The target was UPF0102 protein ENI15_06755, from unclassified Spirochaetota.

Target sequence: MNKSENKTGSKYSTGIYGEDKIVSYLKKRGWTILERNFRYQKKEVDIIASREDIIIFVEVKARNSNQFGRGFEAVDNHKKRHILSVARYYVEKYKLQNINIRFDVASIDCDVIRYIENAFQV

Starting minibinder sequence: MLRKAIDLAREKVRYALETDEEVPFDEALFRRMIKQLTPREKKRLLVAALEIPVAMDHLHDRSGGRERRRAQKAIEFISPLMALIIELSQ

Backbone model:
């Protein structure tokens, strides 16, 4: 019976991407995923989701864009402008001008999710 | 009342997708239902209903032939309802 649980499936699962884990994380918390990898004018937002009266735009960071010690990834100003451009388009497309918008950042490191609500503001 | 409004909107879209017929829309009923909601509930209705046009856009963009035409018809059927929700959610 020993080792019948193949741990390689959880550690080396090529079918589970970091973004997929963040999507699952959000769904478990009641978020509806509206978009994945949504593009506008060659700018991209990784996840757009909704819950209650809020729409969120989520940037998913690569696993080790930063080592230990910092823990949080600031979104640089260039990336902020891209995300804001996509968000402005999405809000206009679906007439969401009166809906609360939030910008979040998520990362996954060794299966640990770090999720930062309101990572930046407009 | 919020749940009833959401369910009715979803039912209309579902029916439009399953048939090629125009679906009657009782605007007066929807106005009365929506006007009974608080400002926050109206925003929640808009956000909950958003899944519909988003899903139809995805279906339209990924489909061809008959399925694309059905998605386009569903978009056209739901557009007056979405416009009403947007109008009343200000």
């Amino acid at each position: 019976m020993n080792k019948s649980e193949n741990k390689t499936g959880s550690k080396y699962s090529t079918g589970i991407y970091g973004e997929d884990k963040i999507v699952s994380y959000l769904k478990k918390r009641g978020w509806t995923i509206l978009e994945r990898n949504f593009r506008y004018q060659k700018k991209e937002v990784d996840i757009i989701a909704s819950r209650e009266d809020i729409i969120i735009f989520v940037e998913v960071k690569a696993r080790n864009s930063n080592q230990f010690g910092r823990g949080f990834e600031a979104v640089d100003n260039h990336k902020k402008r891209h995300i804001l451009s996509v968000a402005r388009y999405y809000v206009e497309k679906y007439k969401l001008q009166n809906i609360n918008i939030r910008f979040d950042v998520a990362s996954i490191d060794c299966d640990v999710i770090r999720y930062i609500e309101n990572a930046f503001q407009v | 009342m919020l749940r009833k409004a959401i369910d009715l909107a979803r039912e209309k879209v579902r029916y439009a997708l399953e048939t090629d017929e125009e679906v009657p829309f009782d605007e007066a009923l929807f106005r009365r239902m929506i006007k009974q909601l608080t400002p926050r509930e109206k925003k929640r209705l808009l956000v909950a209903a958003l899944e519909i046009p988003v899903a139809m856009d995805h279906l339209h963009d990924r489909s061809g032939g008959r399925e694309r035409r059905r998605a386009q018809k569903a978009i056209e059927f739901i557009s007056p309802l979405m416009a009403l929700i947007i109008e009343l959610s200000q």

None of these binders was made or assayed; all structures and binding effects are predictions.

## Candidate 1: R40F, K43R, E51D

On the binder's third helix, R40 formed salt bridges with target E52 and D53, K43 lay against target I99, and E51 hydrogen-bonded to target T32. With all three substituted, predicted binding was far weaker, and the starting design remained the parent sequence. No reliable bound arrangement emerged. Lost charge pairing and the shorter reach of aspartate may have contributed, but the effects could not be separated.

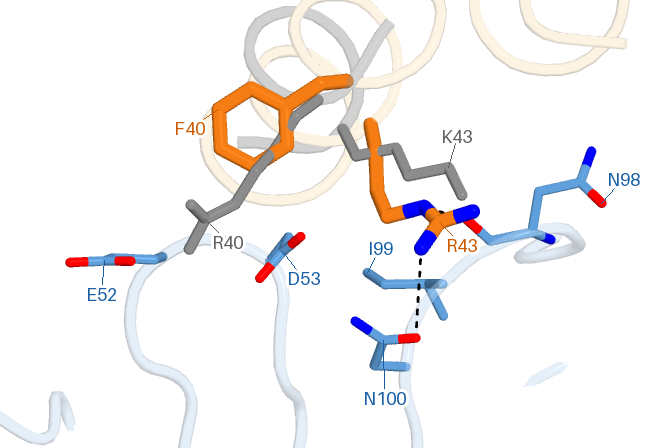
K43R and R40F near target E52, D53 and I99, with old side chains gray, new ones orange and target residues blue. The close-ups each come from a single predicted structure, whose polar contacts are dashed; the text goes by what most predictions agree on, which may be fewer bonds.

## Candidate 2: R40K, L46F, I86N

Binder R40 paired with target E52 and D53, L46 touched target L96 and I99, and I86, on helix 4, met target K95. This candidate scored above the start and became the parent sequence. K40 kept the bridge to D53, F46 met the same hydrophobic pair, and N86 only grazed target K95 and N98. The aromatic ring may have covered that patch more fully, though no substitution was isolated.

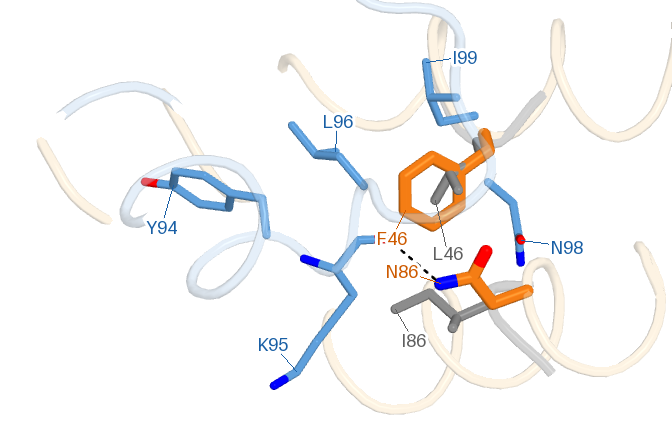
L46F and I86N beside target K95, L96, N98 and I99.

## Candidate 3: R44E, E51Y, N86E

In the parent sequence, R44 rested against target E52 and D53, E51 contacted target T32, and N86 skimmed target K95 and N98. The modelled interaction got much weaker, and the substitutions were dropped. Y51 still touched T32 and E86 brushed K95, while binder F46 lost target L96. E44 put a negative charge beside both target carboxylates, making repulsion the likeliest cause.

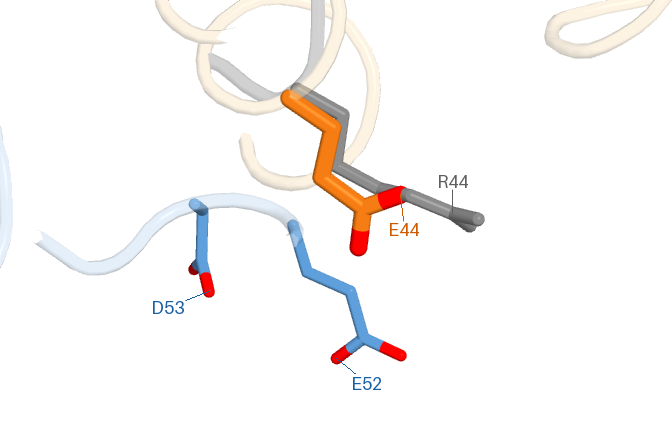
R44E next to target E52 and D53.

## Candidate 4: V47I

Binder V47, on helix 3, sat against target E52, D53 and I99. Isoleucine was predicted to be tolerated, with no clear gain, and was not kept. It reached target I54 but lost E52, while neighbouring contacts shifted in both directions. The site apparently had room for an extra carbon without needing it.

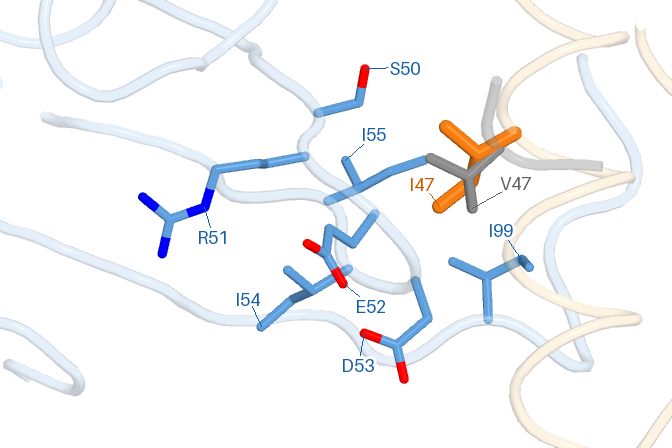
V47I among target E52, D53, I54 and I99.

## Candidate 5: K12E, F46Q, H58K

Binder K12, on helix 1, had no lasting target contact, F46 covered target L96 and I99, and H58 hydrogen-bonded to target E35. The combination scored below the parent sequence and was discarded.

E12 stayed off the interface, and K58 formed a salt bridge with E35 and a hydrogen bond to the target L34 backbone. Q46 hydrogen-bonded to the target's K95 backbone and N98 but lost L96. These polar bonds may have been a poor exchange for hydrophobic burial, since polar groups must shed water to form them.

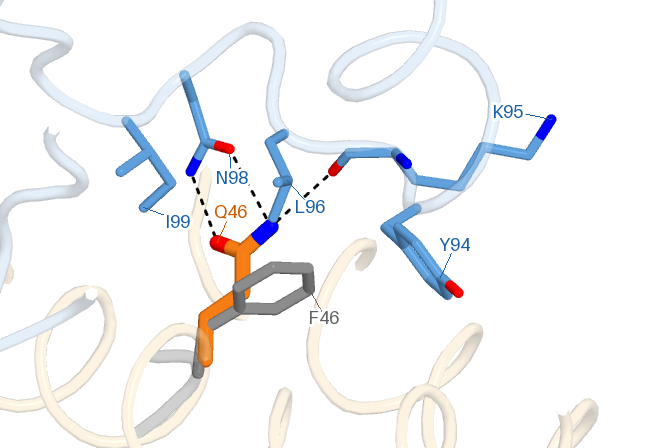
F46Q beside target K95, L96, N98 and I99.

## Candidate 6: P53R

P53, within binder helix 3, made only glancing contact with target Y94. Arginine was predicted to be advantageous and entered the parent sequence. R53 lay against Y94, binder E51 gained contact with target L34 and a hydrogen bond to target S50, and binder K40 settled against target D53. The benefit could have come from the new side chain or from removing proline, which lacks the backbone NH that a regular helix uses.

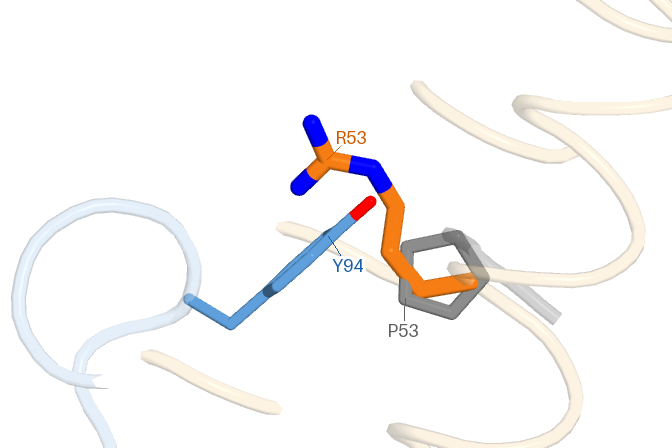
P53R beside target Y94.

## Candidate 7: D57N

Binder D57, a turn further along helix 3, hydrogen-bonded to target Y94. Predicted binding was about the same with asparagine, so aspartate stayed. N57 scarcely reached the tyrosine, suggesting that this hydrogen bond contributed little.

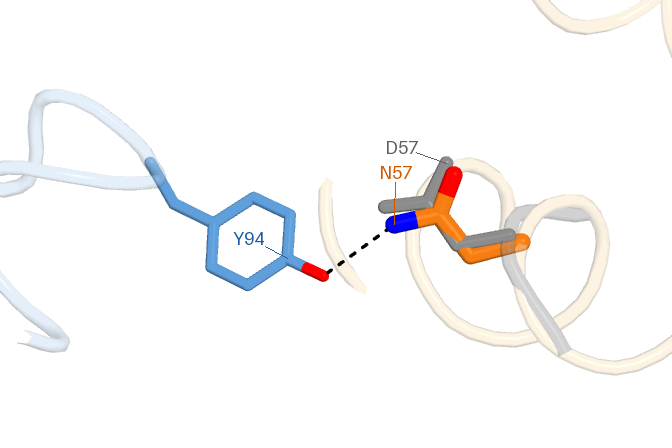
D57N near target Y94.

## Candidate 8: K43E, R44H, L50G

Binder K43 touched target I99, R44 lay along target E52 and D53, and L50 nestled among target I55, Y94 and L96. Together the substitutions were predicted to be severely damaging, and none was retained. The binder could no longer be placed with confidence. Plausibly, it had lost charge complementarity with the acidic loop, while glycine both emptied a hydrophobic site and loosened the helix.

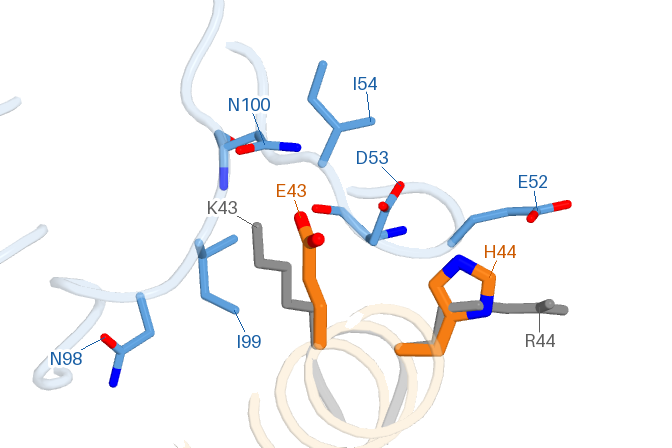
K43E and R44H, overlaid on the parent sequence's pose, near target E52, D53 and I99.

## Candidate 9: R53G

Binder R53 leaned on target Y94. The glycine candidate scored about level with the parent sequence, which kept its arginine. G53 made no persistent target contact, so the packing against Y94 appeared dispensable. The earlier gain from P53R therefore probably owed more to removing proline than to adding arginine.

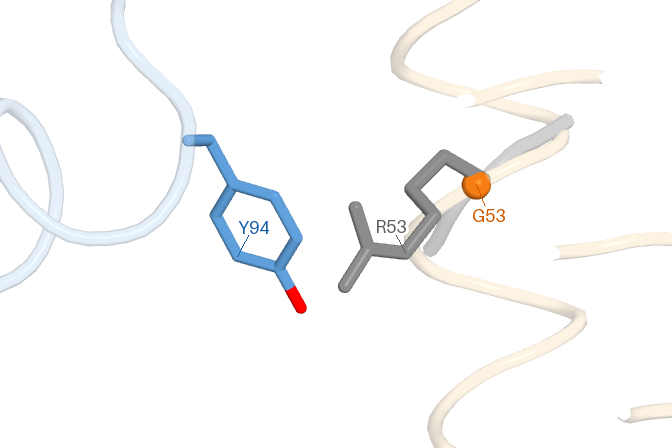
R53G next to target Y94.

## Candidate 10: L50F

Binder L50 occupied the patch formed by target I55, Y94 and L96. Phenylalanine left the modelled interaction essentially unchanged and was not adopted. The ring kept those partners and added target L34 and Y90, while binder K40 lost its packing against target D53. The wider contact did not explain the neutral result; leucine may already have filled the site adequately.

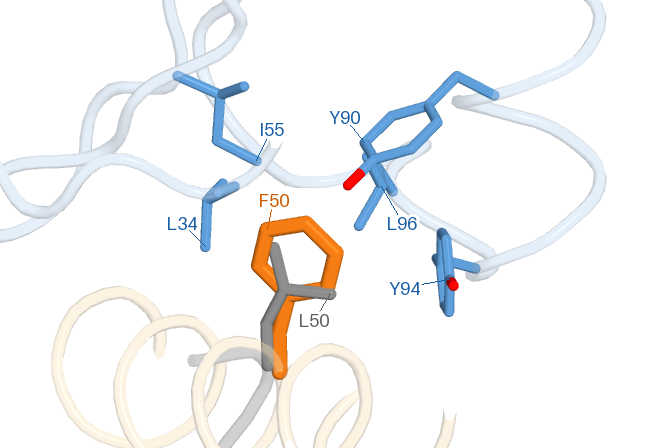
L50F among target L34, I55, Y90, Y94 and L96.

## Candidate 11: A28K, F30Y, H58K

A28 and F30, on binder helix 2, had no stable target partners, whereas H58 hydrogen-bonded to target E35. The set was expected neither to help nor to hurt, and the parent sequence stood. K28 and Y30 remained off the interface, and K58 again engaged E35 and the target L34 backbone. That salt bridge brought no evident benefit, but its tolerance here pointed toward F46Q as the liability in candidate 5.

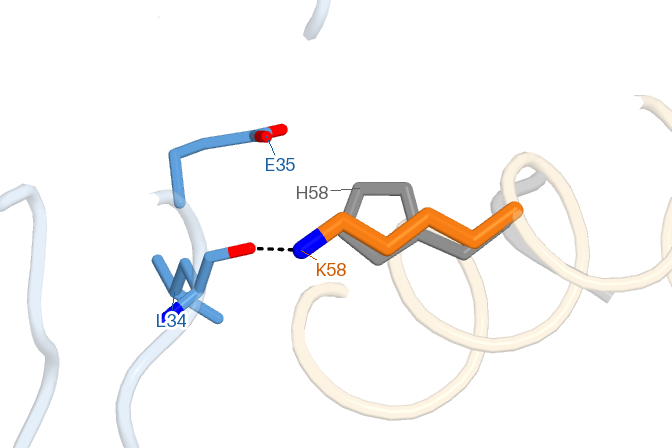
H58K beside target L34 and E35.

## Candidate 12: R44K

Binder R44 ran alongside target E52 and D53. Lysine scored much the same and was not carried forward. It preserved both contacts and formed a salt bridge with E52. Either basic residue thus seemed to suit this acidic loop, consistent with the poor predictions for the combinations containing R44E or R44H.

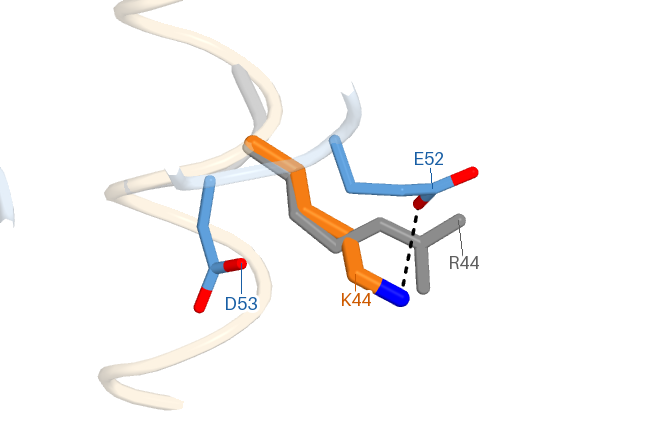
R44K alongside target E52 and D53.

## Candidate 13: K43V, F46Y, L50V

Binder K43 met target I99, F46 covered target L96 and I99, and L50 contacted target I55, Y94 and L96. Predicted binding hardly moved, leaving the parent sequence in place.

V43 touched target D53 instead, V50 retained only L96, and binder N86 lost hydrogen bonds to target K95 and N98. Y46 lay against K95 and I99 and hydrogen-bonded to the backbone of target Y94 and K95. Tyrosine may have offset the losses because, unlike glutamine, it added polar bonds while keeping a large ring.

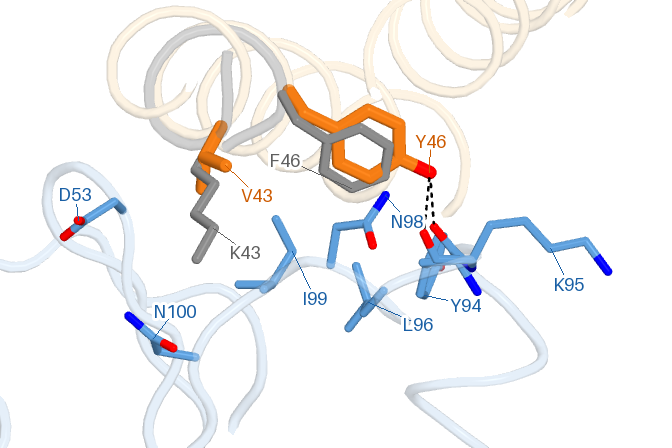
F46Y and K43V near target D53, Y94, K95 and I99.

## Candidate 14: K40R, E51S, S89H

Binder K40 paired with target D53, E51 touched target T32 and L34 and hydrogen-bonded to target S50, and S89, on helix 4, met target N98. The substitutions were predicted to be tolerated, without advantage, and were not kept. R40 bridged to target E52 as well as D53, H89 stayed against N98, and S51 only brushed T32 and L34. Either the glutamate's contacts mattered little or the other changes compensated.

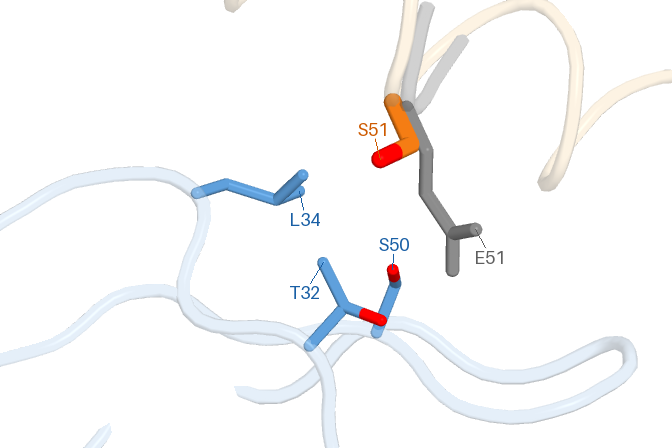
E51S near target T32, L34 and S50.

## Candidate 15: F46V, R53K, V54T

Binder F46 rested on target L96 and I99, R53 on target Y94, and V54 on target L34 and Y94. The modelled interaction got weaker, so the parent sequence was retained.

V46 hardly reached its partners, K53 still touched Y94, and T54 kept only L34. Binder D57 and N86 also lost hydrogen bonds to target Y94 and N98, respectively. Since position 53 had tolerated even glycine, reduced hydrophobic contact at 46, 54 or both was the more probable cause.

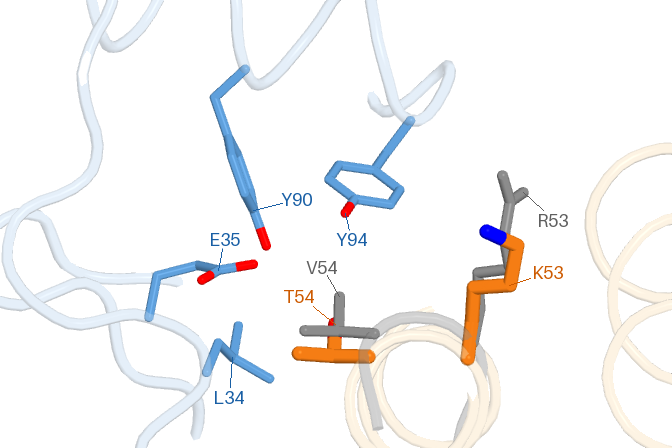
V54T and R53K beside target L34 and Y94.

## Candidate 16: K40Y

Binder K40 lay against target D53 and formed a salt bridge with it. Tyrosine scored on a par with lysine, which remained. Y40 touched D53 and hydrogen-bonded to target E52, while binder R44 lost its D53 contact. A positive charge at 40 thus appeared optional, and its loss alone was unlikely to explain candidate 1.

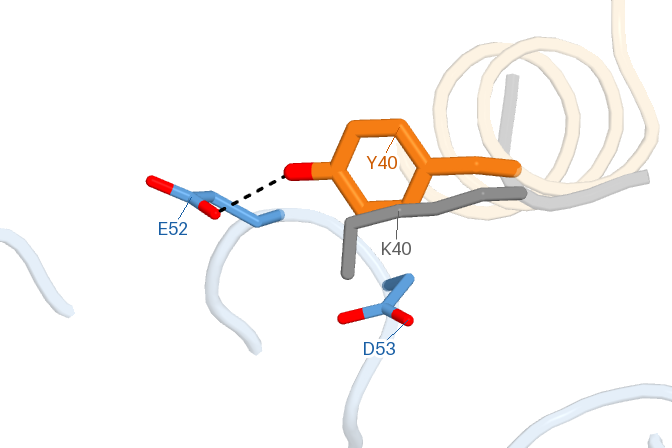
K40Y next to target E52 and D53.

## Candidate 17: F46M

Binder F46 spanned target L96 and I99. Methionine was expected to make little difference and was not adopted. It maintained both contacts, while binder K43, N86 and S89 gained or lost contacts nearby. A long hydrophobic side chain seemed sufficient here, even without a ring.

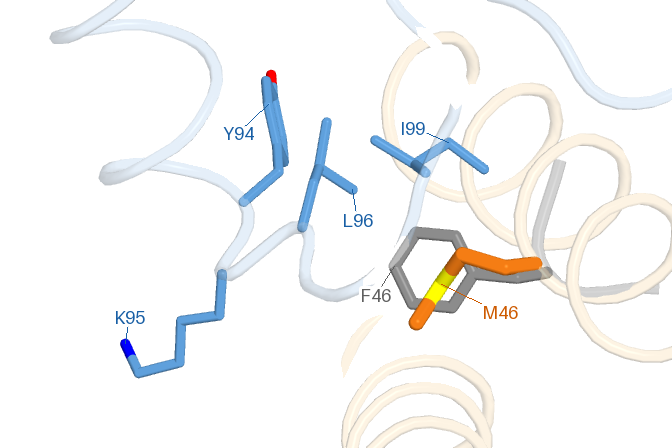
F46M beside target L96 and I99.

## What the predictions favored

The best design overall was candidate 6, carrying R40K, L46F, I86N and P53R. It scored far above the start, and its interface was predicted with confidence.

Final sequence: MLRKAIDLAREKVRYALETDEEVPFDEALFRRMIKQLTPKEKKRLFVAALEIRVAMDHLHDRSGGRERRRAQKAIEFISPLMALINELSQ

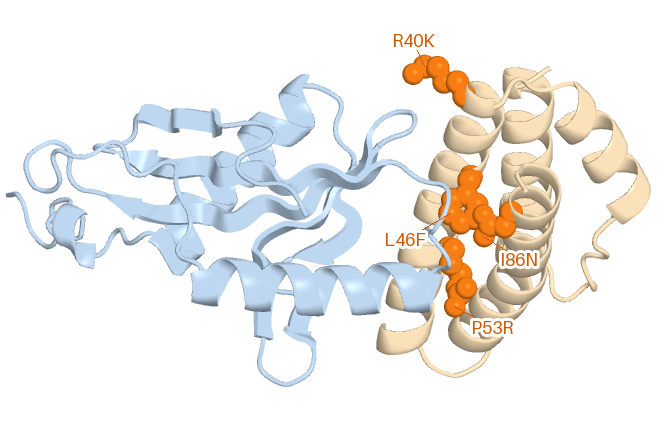
The final complex, with the target pale blue, the binder pale orange and side chains that differ from the start as orange spheres.

Binder helix 3 carried most of the interface. The predictions favored a hydrophobic stripe at 46, 47, 50 and 54, facing target L34, I55, Y94, L96 and I99. Position 46 suited a large, mostly nonpolar side chain such as phenylalanine or methionine, or tyrosine in one combination. Valine or isoleucine served at 47, leucine or phenylalanine at 50, and valine at 54.

Beside target E52 and D53, the predictions favored arginine or lysine at binder position 44, while 40 also accepted tyrosine. Position 53 did better without proline. Polar contacts from binder 51, 57, 58 and 86 appeared more adaptable.

The features to avoid, inferred mostly from combined substitutions, were acidic residues facing the acidic loop, valine or glutamine at 46, glycine at 50, possibly threonine at 54, and proline at 53 within the binding helix.